# Tuning a helical minibinder against a SnoaL-like protein

The starting design was a 68-residue minibinder that laid two helices against a SnoaL-like domain-containing protein from a Flavobacteriaceae bacterium. Every structure and every verdict on binding here came from computation, not measurement.

Target: MKKIIYALTVILIIGCTSSDDKAKIDGATQFIAGMEKFNKNKELMDNGFNLFEEANLEAMFATLSEDFVWNNADADSLTKADYVEAMKGWHSEFENFKFTERKYFPGVDDSLYIPNGSVRVYGVWNYNHKATMMDFTTKYYGVADYSEDGLQTVDYEYFDVGGIFLKLQEAQ

Starting binder: MTPLEREVERVRAFNSLARFLYRMARFWRRKAGDGNPRAVARHRQALALYRQVRGKLRRLERELAAAQ

Here is the predicted structure of the unmutated complex.
């Protein structure tokens, strides 16, 4: 009786180990695939920032899907047209945009926590007001999602809009 | 640069800033109509700053006219 129970215990342990090894291999395979997707989309996001820095706004807008959703620091569910208007507005009055100290991280699946192709970025925007040469420094966190076609479908932005307004007020 | 030239540049700078703030105020006014509470707050901030800048611009324009 005791020898049979011991033998069954060893068999169960071996079976669990074999199943656990397969789950680890499957998880690693999914992670590698997700990282490849992230790395591709990271380069697309990085290029989007470069186009904004260069004031090549038509090329930048062409990287966005028709159903692009813009979630800026103050409001969610803005349209592509809203984004186009806002970005043109920034470039109409400000110049010398530089996005420095860029650090990219993968977004992850909500249930498996494996890279899903979403891109997170930290960085610092430096720019100046054209007419006054007043300098601005804005810490920035961004999120981008992409379609299979390599177009950006979603943007989230987090930065201190109130600080920008306060500095504009001090120009007086 | 002469003192007069400096005054002209300051008027130009404040006019540029006023236009930017006016565009911001109009943008957020449209989004405030959608019921977004942060859009209302941003509209009020942009409009208040626009009015402040416009007031200073009006003073600078009068001073420039008097100097010419």

The binder's first helix set Leu17 against target Leu168 and Phe20 against target Trp90, Glu93 and Phe94, while Arg23, Arg30 and Lys31 paired with acidic side chains. Its second helix ran past target Asp74, Phe165 and Gln172. Throughout, residues numbered 70 or higher belong to the target, the rest to the binder. Each step was compared with the template, the best design up to that point.

## Step 1: F14L+M24L+F27Y

Checked in silico, F14L+M24L+F27Y looked like a major downgrade. Phe14 had rested on target Gln172, Met24 on Phe165 and Phe27 on Asp82. The swaps shrank one side chain, branched another and added a hydroxyl to the last. The variant could not be placed reliably, leaving the cause unclear.

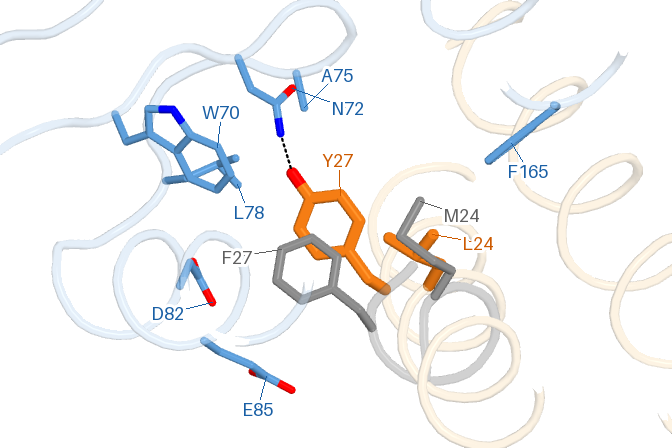
F27Y and M24L near target Asp82, Glu85 and Phe165, with old side chains gray, new ones orange and target residues blue. Only one of the repeated predictions is pictured each time, with dashes for its possible hydrogen bonds; the text counts only contacts that most of the models share.

## Step 2: A13G+S16R+M24Q

The A13G+S16R+M24Q variant looked like a weaker binder than the template in the prediction. Ala13 had nestled against target Ala131 and Thr132, Ser16 had hydrogen-bonded to Glu93, and Met24 had met Phe165. No dependable pose emerged, though glycine may have loosened the helix and glutamine made a greasy contact polar.

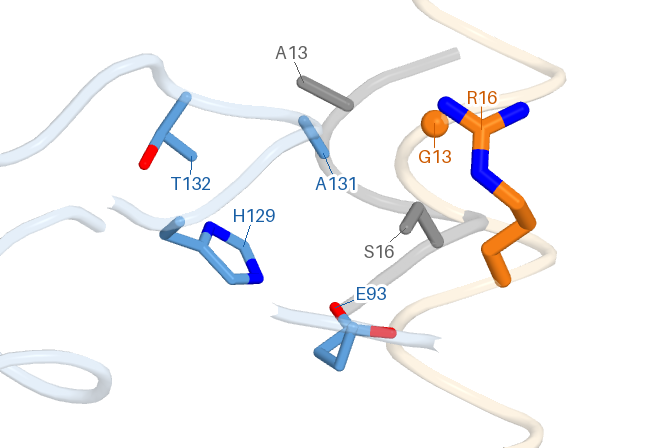
A13G and S16R beside target Glu93, Ala131 and Thr132.

## Step 3: R12K+A13M

With R12K+A13M, predicted affinity fell. Arg12 had only grazed target Ala131, and lysine kept its charge. Methionine may have been too bulky for Ala13's spot against Ala131 and Thr132, but the new arrangement was too uncertain to tell.

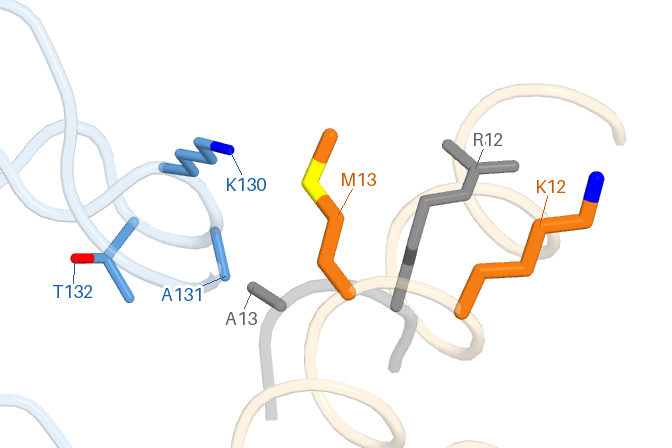
A13M and R12K near target Lys130, Ala131 and Thr132.

## Step 4: A13V+F27Y

Following A13V+F27Y, the target was expected to be bound far less well. Valine put a branched, less helix-friendly residue by target Ala131 and Thr132, and tyrosine replaced the ring on Asp82. Both F27Y variants had now dropped sharply, but neither isolated that swap or gave a trustworthy pose.

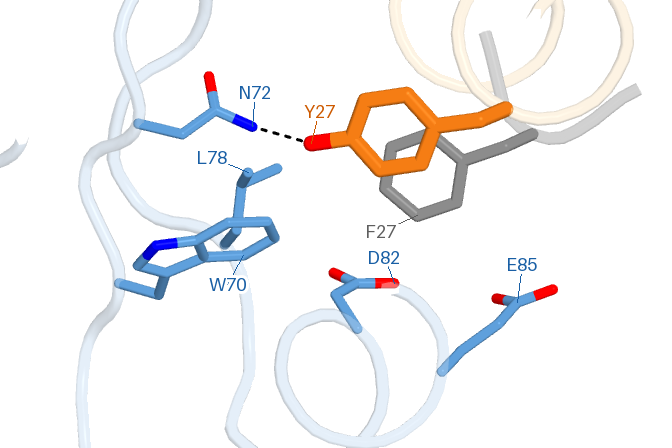
F27Y with target Trp70, Leu78, Asp82 and Glu85.

## Step 5: S16E+N36Q+K56T

Between the template and S16E+N36Q+K56T, the better predicted binder was the template. Ser16 had bonded to target Glu93, Lys56 to the backbone of Gln172, and the loop residue Asn36 had brushed Asp74 through Asp76. The new contacts were unresolved. Glutamate might have repelled Glu93, and threonine might have lacked lysine's reach.

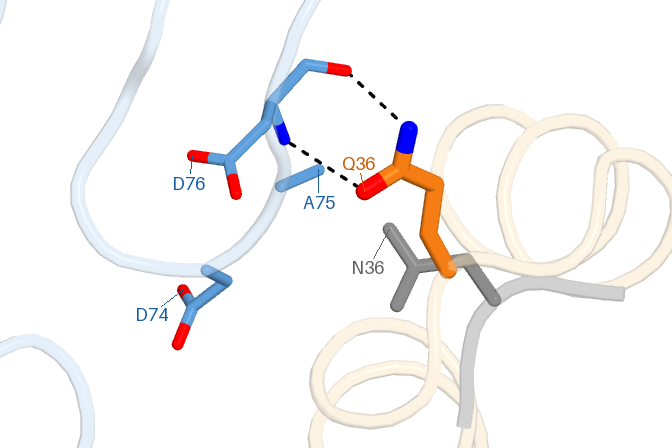
N36Q beside target Asp74, Ala75 and Asp76.

## Step 6: R19E

Tested computationally, R19E came out as a downgrade. Arg19 had made only glancing contact with target Glu93, and the variant had no convincing placement. Since charges act at a distance, turning a positive residue negative near this acidic patch plausibly hurt.

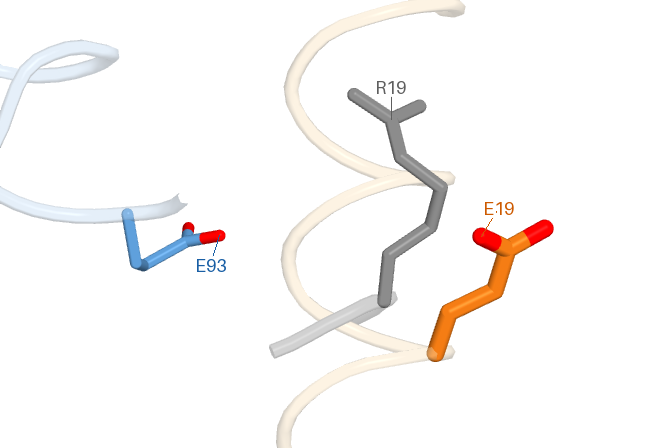
R19E near target Glu93.

## Step 7: R12N+R38H

The R12N+R38H variant appeared to bind worse in the model. Arg12 had sat at the fringe by target Ala131, and Arg38 had leaned on Asp74. Both swaps removed positive charge, a possible cost against an acidic target, although no firm pose supported that reading.

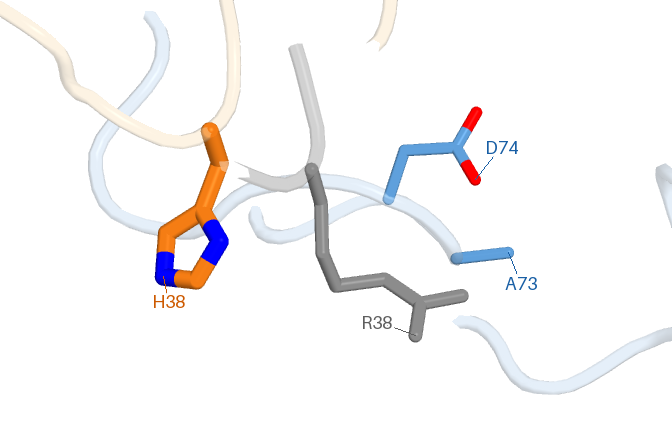
R38H next to target Ala73 and Asp74.

## Step 8: F14L+Q45E+L49A

F14L+Q45E+L49A lowered the computed affinity. Phe14 had touched target Gln172, Gln45 had lain on Phe165, and Leu49 had covered Leu168 and Gln169. The swaps trimmed hydrophobic bulk and introduced a charge by an aromatic ring, but with the pose uncertain, none could be singled out.

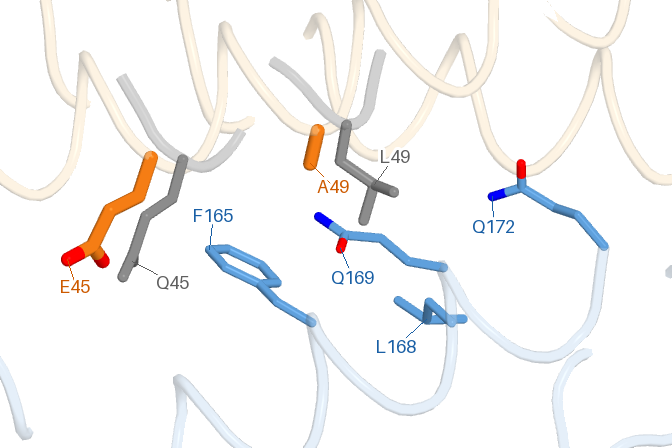
L49A and Q45E facing target Phe165, Leu168 and Gln169.

## Step 9: A13G+F14L+S16R

After A13G+F14L+S16R, binding was predicted to be much weaker. The swaps altered neighboring residues that had met target Ala131 and Thr132, Gln172, and Glu93, respectively. Again no reliable complex was modelled. The pair A13G+S16R had also lost in step 2, so it remained suspect.

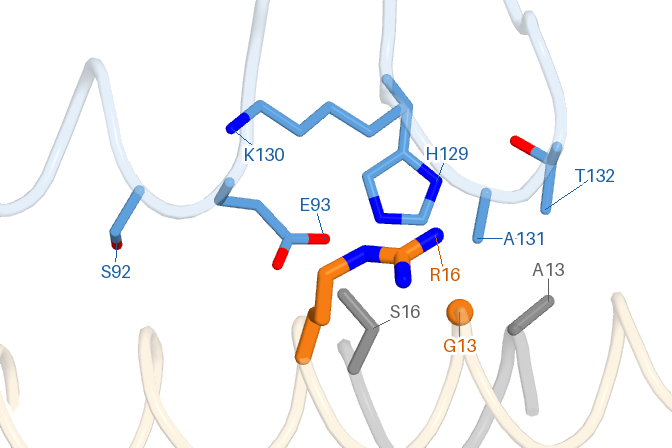
S16R and A13G near target Glu93, Ala131 and Thr132.

## Step 10: L21Y

Of the template and the L21Y variant, the prediction preferred the template. Leu21 had scarcely reached target Leu168, whereas tyrosine pressed against it, and Phe20 picked up Phe165 and Leu168. But Ala46 left Phe165, Leu49 left Leu168, and Gln52 lost its hydrogen bond to Gln172. The larger ring may have wedged the second helix away.

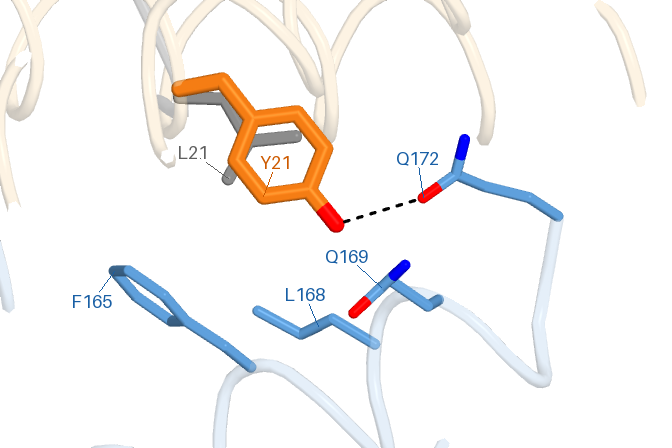
L21Y with target Phe165, Leu168 and Gln172.

## Step 11: R23H

In silico, R23H looked like a large upgrade and became the template. Arg23 had made a hydrogen bond to target Ser92 and a salt bridge with Glu93, while histidine held no lasting contact. Elsewhere, Trp28 left Ala75, Arg38 eased off Asp74 and Arg30's bridge to Glu85 broke, but Phe14 settled onto Thr132, Met134 and Leu168. Giving up exposed polar links may have let the helix seat better on hydrophobic surface.

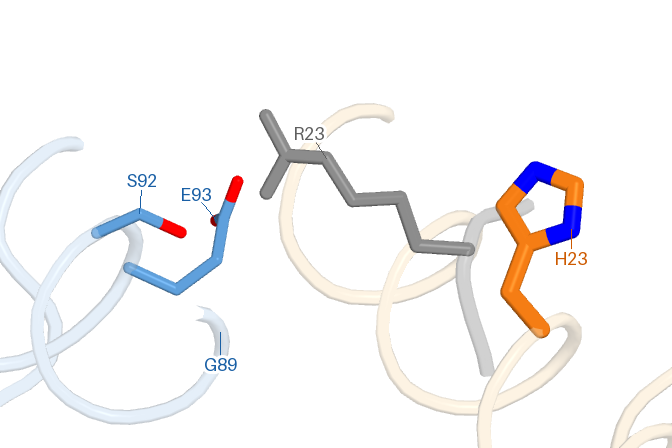
R23H near target Gly89, Ser92 and Glu93.

## Step 12: F14L+R38K+V53H

The F14L+R38K+V53H variant looked like a better binder in the model and was carried forward. Leu14 kept only Thr132 from Phe14's broader patch on the target, while Leu17 gained Met134. Lys38 formed a salt bridge with Asp74, which Arg38 had by then only skimmed. His53 lay on Leu168 and Gln172, where valine had barely reached the latter, and Gln52 hydrogen-bonded to Gln172. The credit could not be divided, but F14L, previously seen only in losses, was evidently tolerable here.

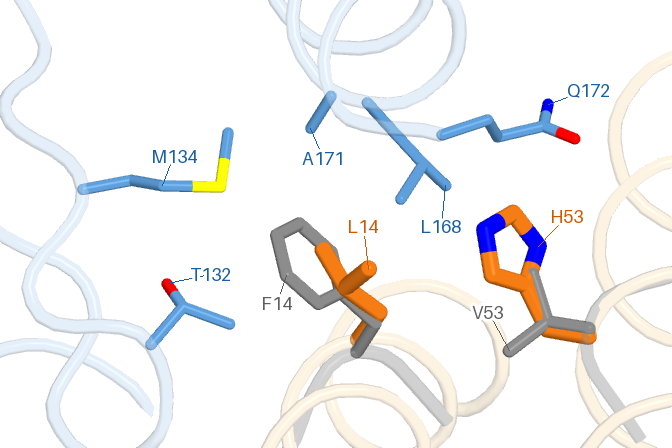
F14L and V53H among target Thr132, Met134, Leu168 and Gln172.

## Step 13: L17Y

With L17Y, modelled affinity fell steeply. Leu17 had fitted among target Phe94, His129, Met134 and Leu168. Tyrosine kept those, added Phe136 and Ile164, and hydrogen-bonded to the Ile164 backbone, while Leu21 lost Ile164. The richer contacts did not explain the drop; perhaps the ring overfilled a pocket suited to leucine.

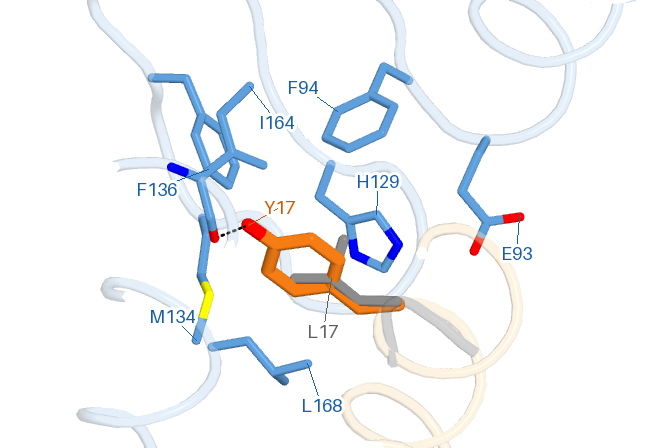
L17Y among target Phe94, His129, Met134, Phe136, Ile164 and Leu168.

## Step 14: L49A

Following L49A, the target was expected to be bound about as well as before, and the template stayed. Alanine gave up most of leucine's contact with target Leu168 and Gln169. Ala18 and Ala25 gained Leu168 and Phe165, while Leu21 lost Ile164 and Gln45 lost Phe165. The shifts seemed to cancel, suggesting that bulk here was dispensable.

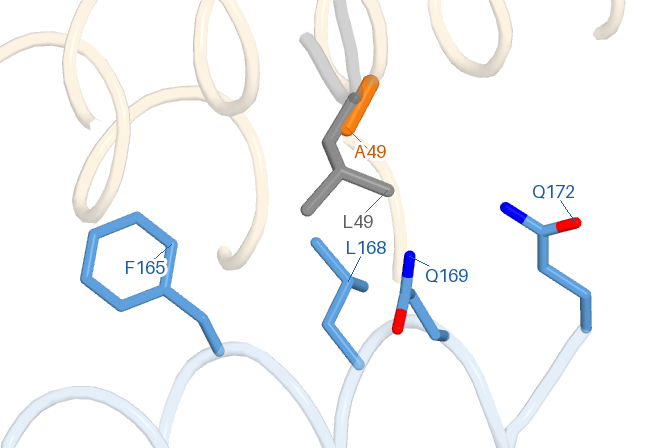
L49A opposite target Leu168 and Gln169.

## Step 15: W28I+H53V

Between the template and W28I+H53V, the better predicted binder was the variant, which took over. Trp28 had lain along target Asp74 and Ala75, bonding to the Asp74 backbone; isoleucine instead met Trp70, a natural hydrophobic partner. The restored Val53 kept Gln172 but not Leu168. Leu14 gained Leu168 and Gln172, and Met24 gained Ala86, while Ser16's bond to Glu93, Leu21's contact with Leu168 and Lys31's with Leu78 disappeared. Neither swap was tested alone.

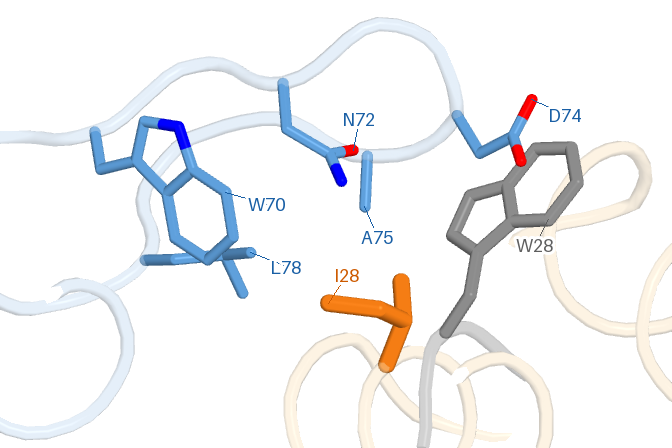
W28I near target Trp70, Asp74 and Ala75.

## Step 16: R42G+L49E

Checked by computation, R42G+L49E looked like a severe downgrade. Arg42 had spanned target Asp74, Val161 and Phe165, salt-bridging the aspartate; glycine barely reached Phe165. Glu49 traded Leu168 for hydrogen bonds to Gln169 and Gln172. Ser16 regained Glu93, and Leu14 lost Gln172. Since position 49 had tolerated alanine, losing Arg42 was the likelier cause, though the new negative charge may have contributed.

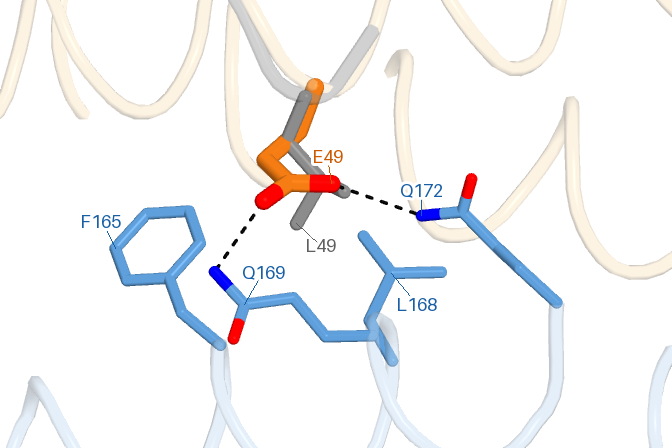
L49E facing target Leu168, Gln169 and Gln172.

## The final design

The best design came from step 15 and carried F14L+R23H+W28I+R38K, with position 53 back at valine. It was predicted to bind far better than the start, with a confidently modelled interface.

Final binder: MTPLEREVERVRALNSLARFLYHMARFIRRKAGDGNPKAVARHRQALALYRQVRGKLRRLERELAAAQ

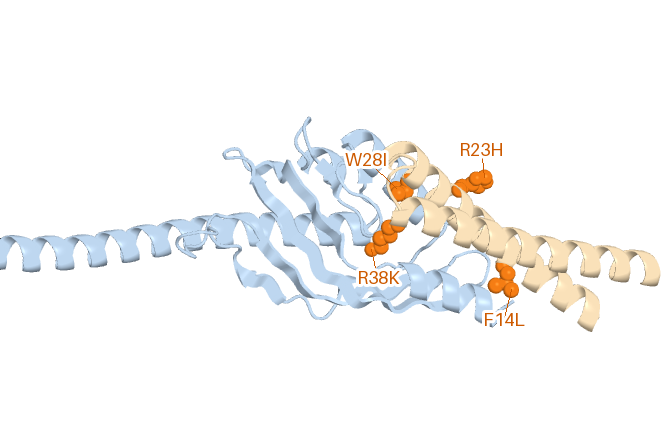
The final complex, with the target pale blue, the binder pale orange and side chains that differ from the start as orange spheres.

## What this target wants

The predictions favored a well-fitted hydrophobic core: binder Leu14 by target Thr132 and Leu168, Leu17 by Phe94 and Met134, Phe20 by Trp90, Leu21 by Ile164 and Phe165, and Ile28 by Trp70. Around it, they favored positive side chains facing acids, with Lys31 at Asp82 and Lys38 and Arg42 at Asp74. Position 23 did better with histidine than with a salt-bridging arginine, and position 49 accepted leucine or alanine.

They argued against tyrosine at 17 or 21 and glutamate at 19. More tentatively, since those swaps never came alone, they favored keeping Ala13, Ser16, Phe27 and Arg42. On this surface, extra contacts did not guarantee better predicted binding.